Stepwise mutation of a nanobody against a bacterial RelE/ParE family toxin

The target is a type II toxin-antitoxin system RelE/ParE family toxin from Bacteria, and the binder is a nanobody.

Target sequence: MQRTARRKMIHIDSAKNLEDLKTPPGNRLHQLTDDRAGQHSISINMKYRICFHWNNGSVENVEIVDYH

Starting nanobody sequence: EVQLVESGGGLVQAGGSLRLSCAASGFTVDILGSYWYRQAPGKEREWVAAIWFNGRTYYADSVKGRFTISRDNSKNTVYLQMNSLKPEDTAVYYCNVFAAVSEDDLEIYWGQGTQVTVSS

A model of the two together, with the target as the first chain:
Amino acid sequence: MQRTARRKMIHIDSAKNLEDLKTPPGNRLHQLTDDRAGQHSISINMKYRICFHWNNGSVENVEIVDYH
Amino acid sequence: EVQLVESGGGLVQAGGSLRLSCAASGFTVDILGSYWYRQAPGKEREWVAAIWFNGRTYYADSVKGRFTISRDNSKNTVYLQMNSLKPEDTAVYYCNVFAAVSEDDLEIYWGQGTQVTVSS
Repeated sequence: MQRTARRKMIHIDSAKNLEDLKTPPGNRLHQLTDDRAGQHSISINMKYRICFHWNNGSVENVEIVDYH
Repeated sequence: EVQLVESGGGLVQAGGSLRLSCAASGFTVDILGSYWYRQAPGKEREWVAAIWFNGRTYYADSVKGRFTISRDNSKNTVYLQMNSLKPEDTAVYYCNVFAAVSEDDLEIYWGQGTQVTVSS
């Protein structure tokens, strides 16, 4: 889990396109609604995800959020 | 077990500066990311800044150019330097840490908060 979390965090920081984050499929990249409209989400594990805004080719406003 | 203690809050006049500290104590943990949040009276808690294990920093638009997050790994301490403070920065500031507590376990830890009051 630690190595996977580090890899995903590095991937988010280095991504050139939002589409780059669709791979691997386990990321489950998708847009959020309601309170977090305008944000995207990538799964870390069953408990945590990374929420962020995508602006001008880069990630902003990053948070680690509990699913439940 | 990791515990987080914020300090450095207080009363300051607008235009002034404060430096907040968040000290982590407990067993050895690998900190993956450290965060500052704040909550003003009657408002929802909002994210302010982040520093990740690789040194990358992120800031909310409302604080860019005025606040700087930094880390001293030798002390397991994260700082928030707040400059050009405004009355709207008045809030309780919380630190938050995303850490690996074992090879298979990840956890988020919260501090109890420190009050920052900016008078006009």

The structures and the changes in binding reported here are a computational model's predictions, not observations.

The first step combined two mutations in CDR1 of the starting design, L32W and Y35D (residues are numbered sequentially along each chain). L32 packed against R6 and M9 on a helix of the target, and Y35 against the target's I64. The pair was predicted to disfavor complex formation strongly, so the starting design remained the current lead. Neither new side chain was placed with confidence. A bulkier ring at 32 and a charge beside an isoleucine may both fit poorly, but the pair cannot be separated.

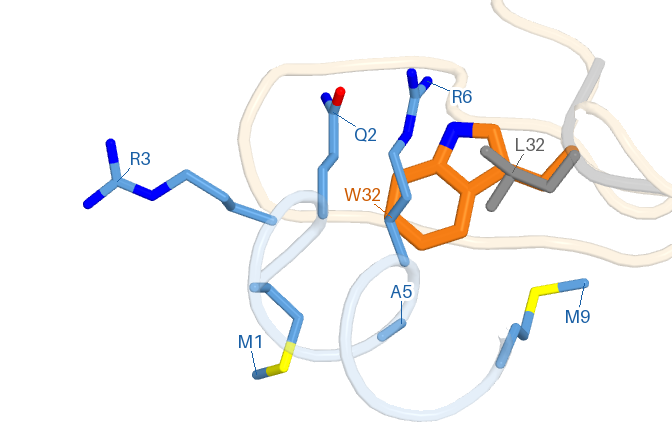
Close-up of L32W, with the old side chain in gray, the new one in orange and target residues, including R6 and M9, in blue. Each close-up shows one of several predicted models, with close polar atoms joined by dashes; the discussion ignores those that don't recur across predictions.

The second step was F53D in CDR2. F53 lay against the target's R6, M9 and I10. Binding to the target was examined for the F53D variant, and the predicted result was a loss relative to the current lead, which was kept. D53 formed a salt bridge with the target's R6 but no longer reached M9 or I10, and the neighboring N54 lost its H-bond to the target's D13. The new charge pair probably did not repay the lost hydrophobic contact.

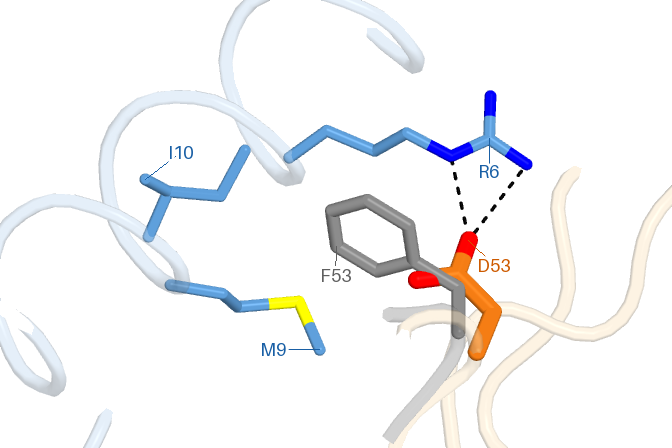
Close-up of F53D with target residues R6, M9 and I10.

The third step, G33R, placed a long, charged side chain in CDR1, where G33 had only grazed the target's M9. The mutant was classed by prediction as strongly affinity-reducing and was not carried forward. R33 had no reliable placement in the model. Glycine has no side chain, so a likely reason is that there was little room for a large one.

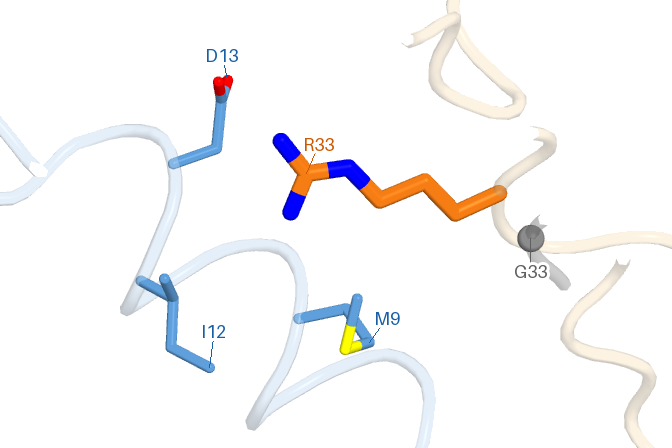
Close-up of G33R with target residues M9, I12 and D13.

The fourth step tried a smaller, uncharged residue at the same glycine, G33N. All told, this variant was predicted to bind the target far more weakly, and the current lead stood. N33 could not be placed confidently either. With R33 and N33 both failing, bulk seems a likelier common cause than charge.

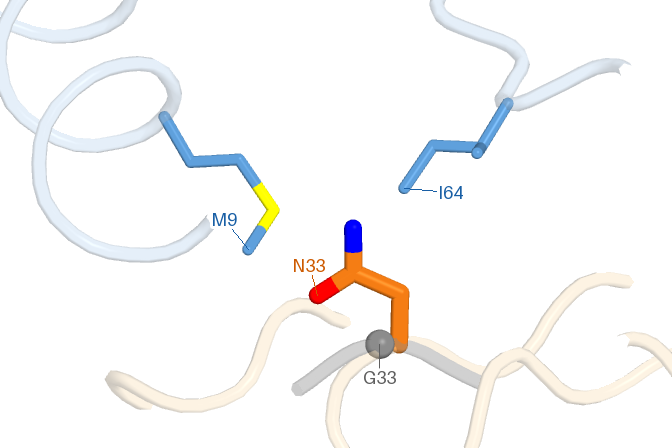
Close-up of G33N with target residues M9 and I64.

The fifth step changed two adjacent aromatic residues in CDR2, W52I and F53W. W52 packed on the target's M9, I12 and V62, and F53 on its R6, M9 and I10. Following these mutations, the binder was predicted to bind the target much more weakly, and they were dropped. Neither new side chain settled into a dependable position. Exchanging bulk between the two positions may have upset their packing, though the model does not show which change mattered more.

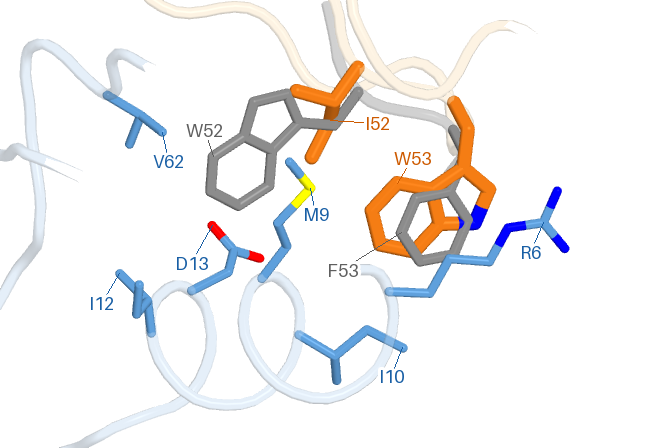
Close-up of W52I and F53W with target residues R6, M9, I10, I12, D13 and V62.

The sixth step returned to position 53 with F53S, replacing the ring that covered the target's R6, M9 and I10 with a small polar group. F53S was predicted to disfavor complex formation, and the current lead was unchanged. S53 made an H-bond to the target's R6, and the binder's D30 gained a salt bridge with the same arginine, but N54 lost its H-bond to the target's D13. As with F53D, polar contacts apparently did not make up for the missing hydrophobic surface.

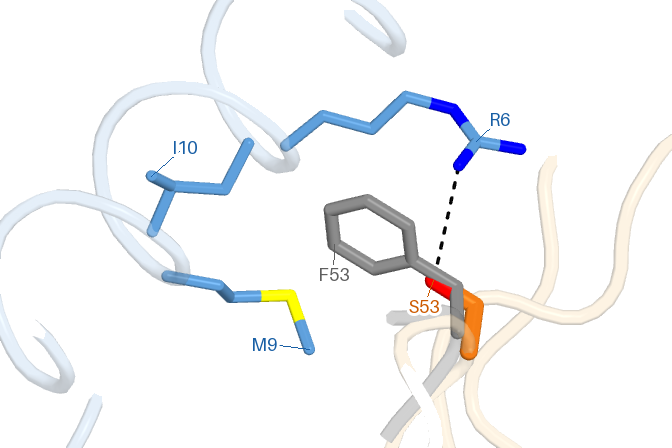
Close-up of F53S with target residues R6, M9 and I10.

The seventh step paired N54T with Y58R, both in CDR2. N54 and Y58 each made an H-bond to the target's D13, and Y58 also packed on V59 and V62 of the target. Binding was examined for the double mutant, and the predicted result was a gain over the current lead, so both mutations were carried forward. T54 kept its H-bond to D13 and packed on it. R58 formed a salt bridge with D13, made an H-bond to the backbone of the target's V59 and kept the packing on V59 and V62, while the binder's R56 lost its own salt bridge with D13. A positive charge facing an acidic residue is a plausible source of the gain, but the share due to N54T is unknown.

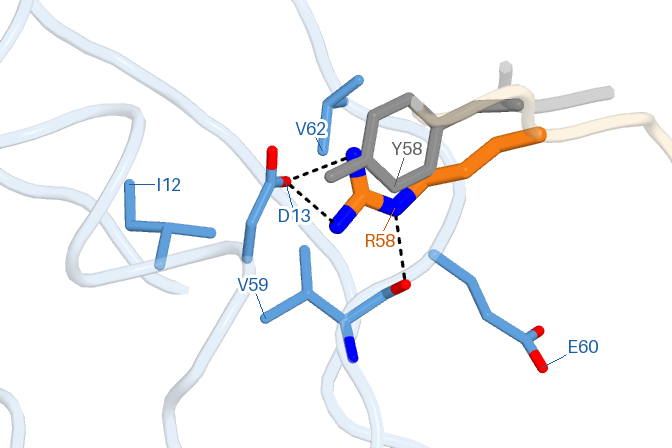
Close-up of Y58R with target residues I12, D13, V59, E60 and V62.

The eighth step was I108L in CDR3. I108 made a backbone H-bond to the target's Y48 and packed on Y48 and I64. The mutant was classed by prediction as affinity-enhancing and became the current lead. L108 kept all of these contacts, while elsewhere F98 lost its packing on the target's M9 and E107 its H-bond to Y48. The contacts therefore do not explain the gain; a better fit of the leucine's shape is only a possibility.

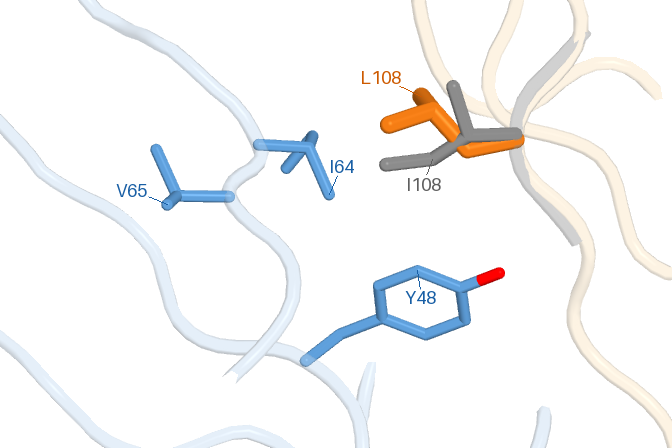
Close-up of I108L with target residues Y48, I64 and V65.

The ninth step joined F53L in CDR2 to D104Y in CDR3. F53 still covered the target's R6, M9 and I10, and D104 only brushed its M1. All told, the double mutant was predicted to bind the target more weakly, and neither mutation was kept. L53 held on to R6 and M9 but not I10, Y104 gained nothing beyond the same slight touch, and E103 lost a backbone H-bond with the target's Q2. The smaller hydrophobic contact at 53 may have contributed.

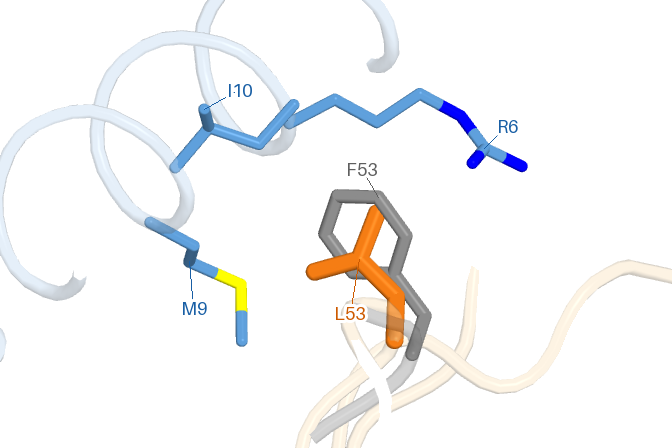
Close-up of F53L with target residues R6, M9 and I10.

The tenth step, L32V, trimmed the CDR1 leucine that packed on the target's R6 and M9. Following L32V, the binder was predicted to bind the target more weakly, and L32 was retained. V32 still met both residues. E107 gained an H-bond to the target's Y48, while E103 lost a backbone H-bond with Q2. Valine is smaller than leucine and may simply have filled the space less well.

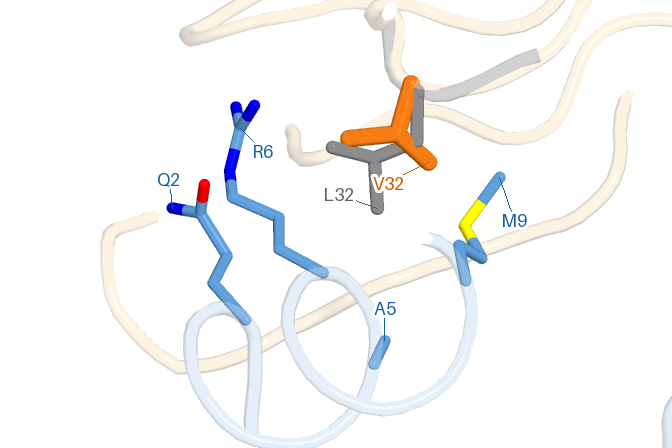
Close-up of L32V with target residues Q2, A5, R6 and M9.

The eleventh step was D30Y in CDR1, where D30 made only marginal contact with the target's Q2 and R6. D30Y was predicted to leave complex formation about unaffected, and the current lead kept its aspartate. Y30 packed on R6, so an aromatic contact appears to have stood in for a weakly engaged acid without clear benefit.

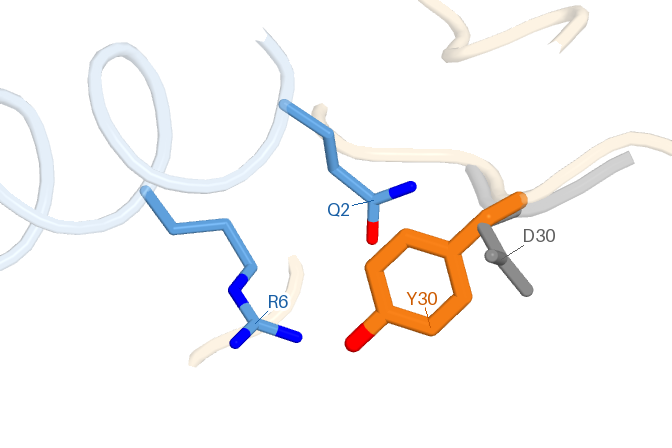
Close-up of D30Y with target residues Q2 and R6.

The twelfth step combined R56K in CDR2 with L108Y in CDR3. R56 packed on the target's D13 and made an H-bond to its backbone; L108 packed on Y48 and I64 and made a backbone H-bond to Y48. Binding was examined for the pair, and the predicted result was a large loss relative to the current lead, which was kept. K56 retained only the packing on D13, and Y108 only that on Y48. W47 also lost its H-bond to the backbone of the target's V62. The larger, more polar tyrosine may suit the site near I64 poorly, but R56K could share the blame.

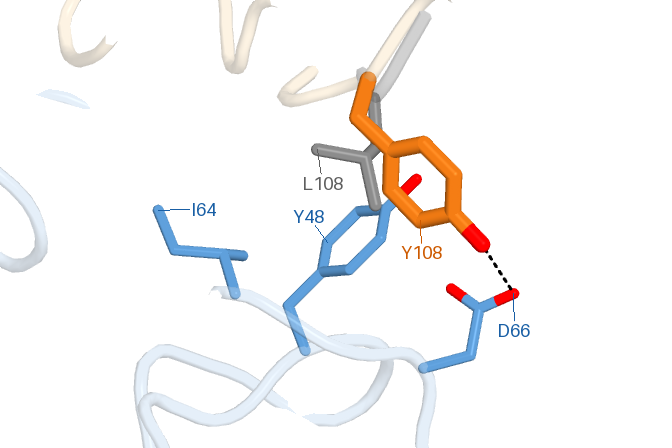
Close-up of L108Y with target residues Y48, I64 and D66.

The thirteenth step paired T54A with L106I. T54 made an H-bond to the target's D13 and packed on it, while L106 in CDR3 packed on M1, Q2 and Y48. The mutant was classed by prediction as strongly affinity-reducing and was set aside. Neither new residue had a trustworthy placement. Alanine cannot make the threonine's side-chain H-bond, which may be part of the cause; the effect of L106I alone is unknown.

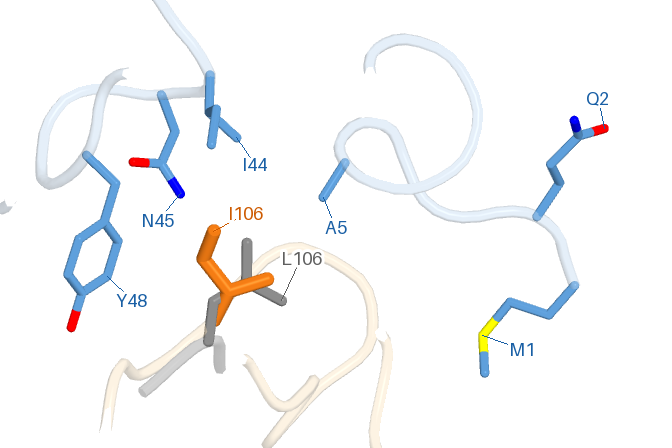
Close-up of L106I with target residues M1, Q2, A5, I44, N45 and Y48.

The fourteenth step brought together F53E and L108V. F53 packed on the target's R6, M9 and I10, and L108 on its Y48 and I64, with a backbone H-bond to Y48. All told, this variant was predicted to bind the target far more weakly, and the current lead was unchanged. The model gave no firm position for either side chain. A charged residue in place of F53 is a likely contributor, but the two effects cannot be divided.

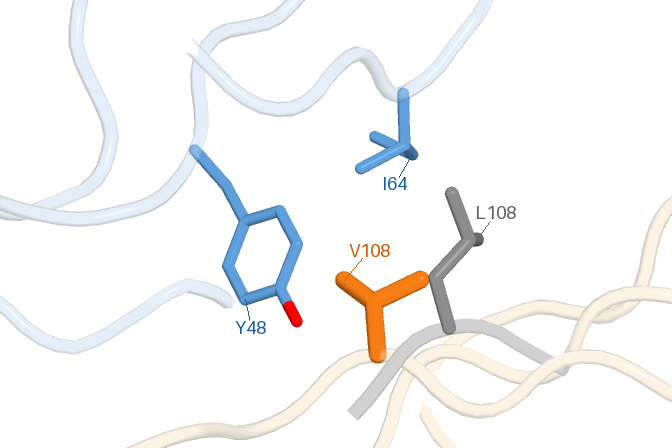
Close-up of L108V with target residues Y48 and I64.

The fifteenth step combined Y35T in CDR1 with F53L in CDR2. Y35 packed on the target's V62 and I64, and F53 on its R6, M9 and I10. Following these mutations, the binder was predicted to bind the target more weakly, and both were discarded. T35 hardly met V62, and L53 again lost I10. New contacts appeared elsewhere, including T54 on I10 and F98 on M9, but they evidently did not compensate for the reduced hydrophobic cover.

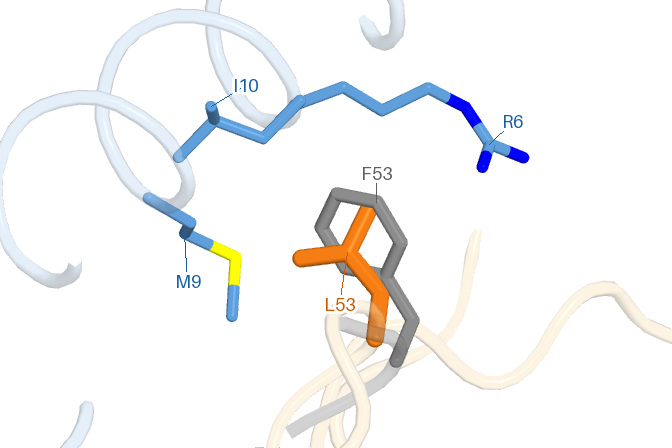
Close-up of F53L with target residues R6, M9 and I10.

The sixteenth step joined F53V to R56K, both in CDR2. F53 had the same three partners, and R56 packed on the target's D13 with an H-bond to its backbone. The pair was predicted to disfavor complex formation strongly and was not adopted. V53 reached only R6, and K56 kept the packing on D13 but not the H-bond. T54 gained packing on I10. The short valine probably left much of the phenylalanine's surface uncovered, although R56K may also have contributed.

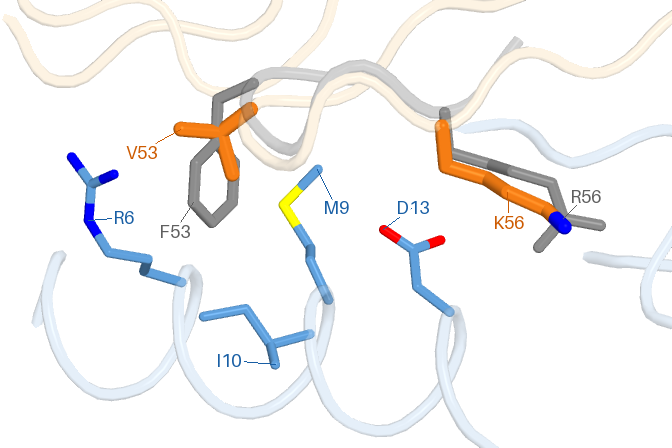
Close-up of F53V and R56K with target residues R6, M9, I10 and D13.

The seventeenth step changed two CDR3 residues, A100E and E103D. A100 packed on the target's Q2, and E103 made a backbone H-bond with Q2. Binding was examined for the double mutant, and the predicted result was a gain over the current lead, so both mutations were carried forward. E100 formed salt bridges with the target's R3 and R6, whereas D103 lost its H-bond and scarcely touched Q2 and R3. Elsewhere, E107 gave up a salt bridge with the target's K47. An acid facing two arginines is the likeliest benefit, but E103D was not tested apart from it.

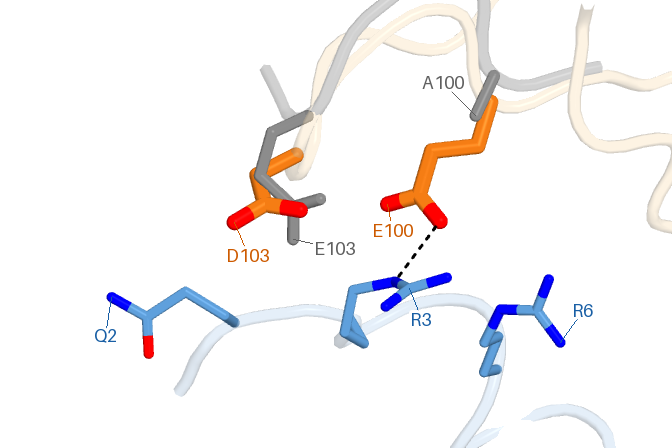
Close-up of A100E and E103D with target residues Q2, R3 and R6.

The eighteenth step paired Y35P in CDR1 with F98W in CDR3. Y35 packed on the target's V62 and I64, and F98 on its M9, I44, Y48 and I64. The mutant was classed by prediction as strongly affinity-reducing, and the current lead stood. P35 made no lasting contact with the target. W98 turned to V62 and E63 while keeping M9 and I64, but lost I44 and Y48. Losing the aromatic ring at 35 may have been costly, though F98W could have done harm as well.

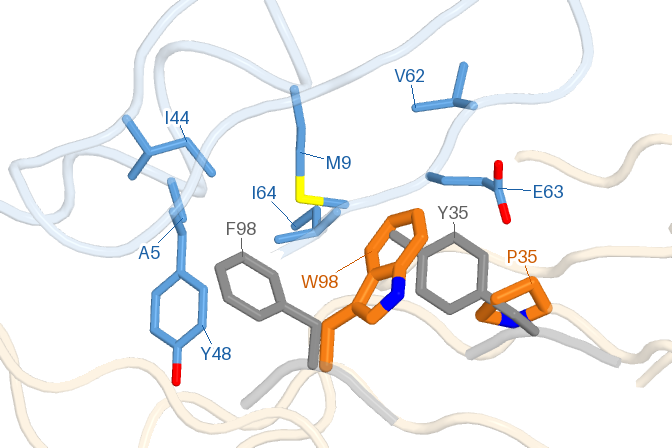
Close-up of Y35P and F98W with target residues A5, M9, I44, Y48, V62, E63 and I64.

The best design overall was therefore the product of the seventeenth step, carrying N54T, Y58R, A100E, E103D and I108L. It was predicted to bind far more strongly than the starting design.

Final nanobody sequence: EVQLVESGGGLVQAGGSLRLSCAASGFTVDILGSYWYRQAPGKEREWVAAIWFTGRTRYADSVKGRFTISRDNSKNTVYLQMNSLKPEDTAVYYCNVFAEVSDDDLELYWGQGTQVTVSS

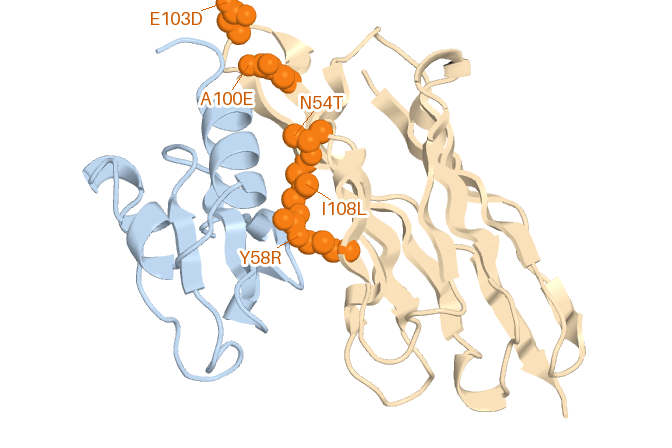
The whole final complex, with the target in pale blue, the binder in pale orange and the side chains that differ from the start as orange spheres.

For this target, the predictions favor a binder that joins hydrophobic packing to well-placed charge. Position 53 should keep its phenylalanine over the target's R6, M9 and I10: aspartate and serine each failed alone, and leucine, valine, glutamate and tryptophan failed in pairs. Position 32 favors leucine over valine, and position 33 should remain glycine. W52, Y35 and F98 are best kept as large aromatic residues, though their replacements were tested only in pairs.

At position 108, leucine was preferred to isoleucine; valine and tyrosine appeared only in losing pairs. L106 is also worth keeping, with the same reservation. Charge helps where it meets its opposite: arginine at 58 faces the target's D13, and glutamate at 100 faces R3 and R6, although each arrived with a second mutation. Threonine at 54 and arginine at 56 also serve the D13 region, and lysine at 56 appeared only in losing pairs. Position 30 seems more tolerant, since tyrosine did about as well as aspartate there.

The main things to avoid are polar or shortened side chains at 53, any side chain at 33, and the assumption that a new salt bridge will repay lost hydrophobic contact. Whether any of these designs binds in reality remains unknown.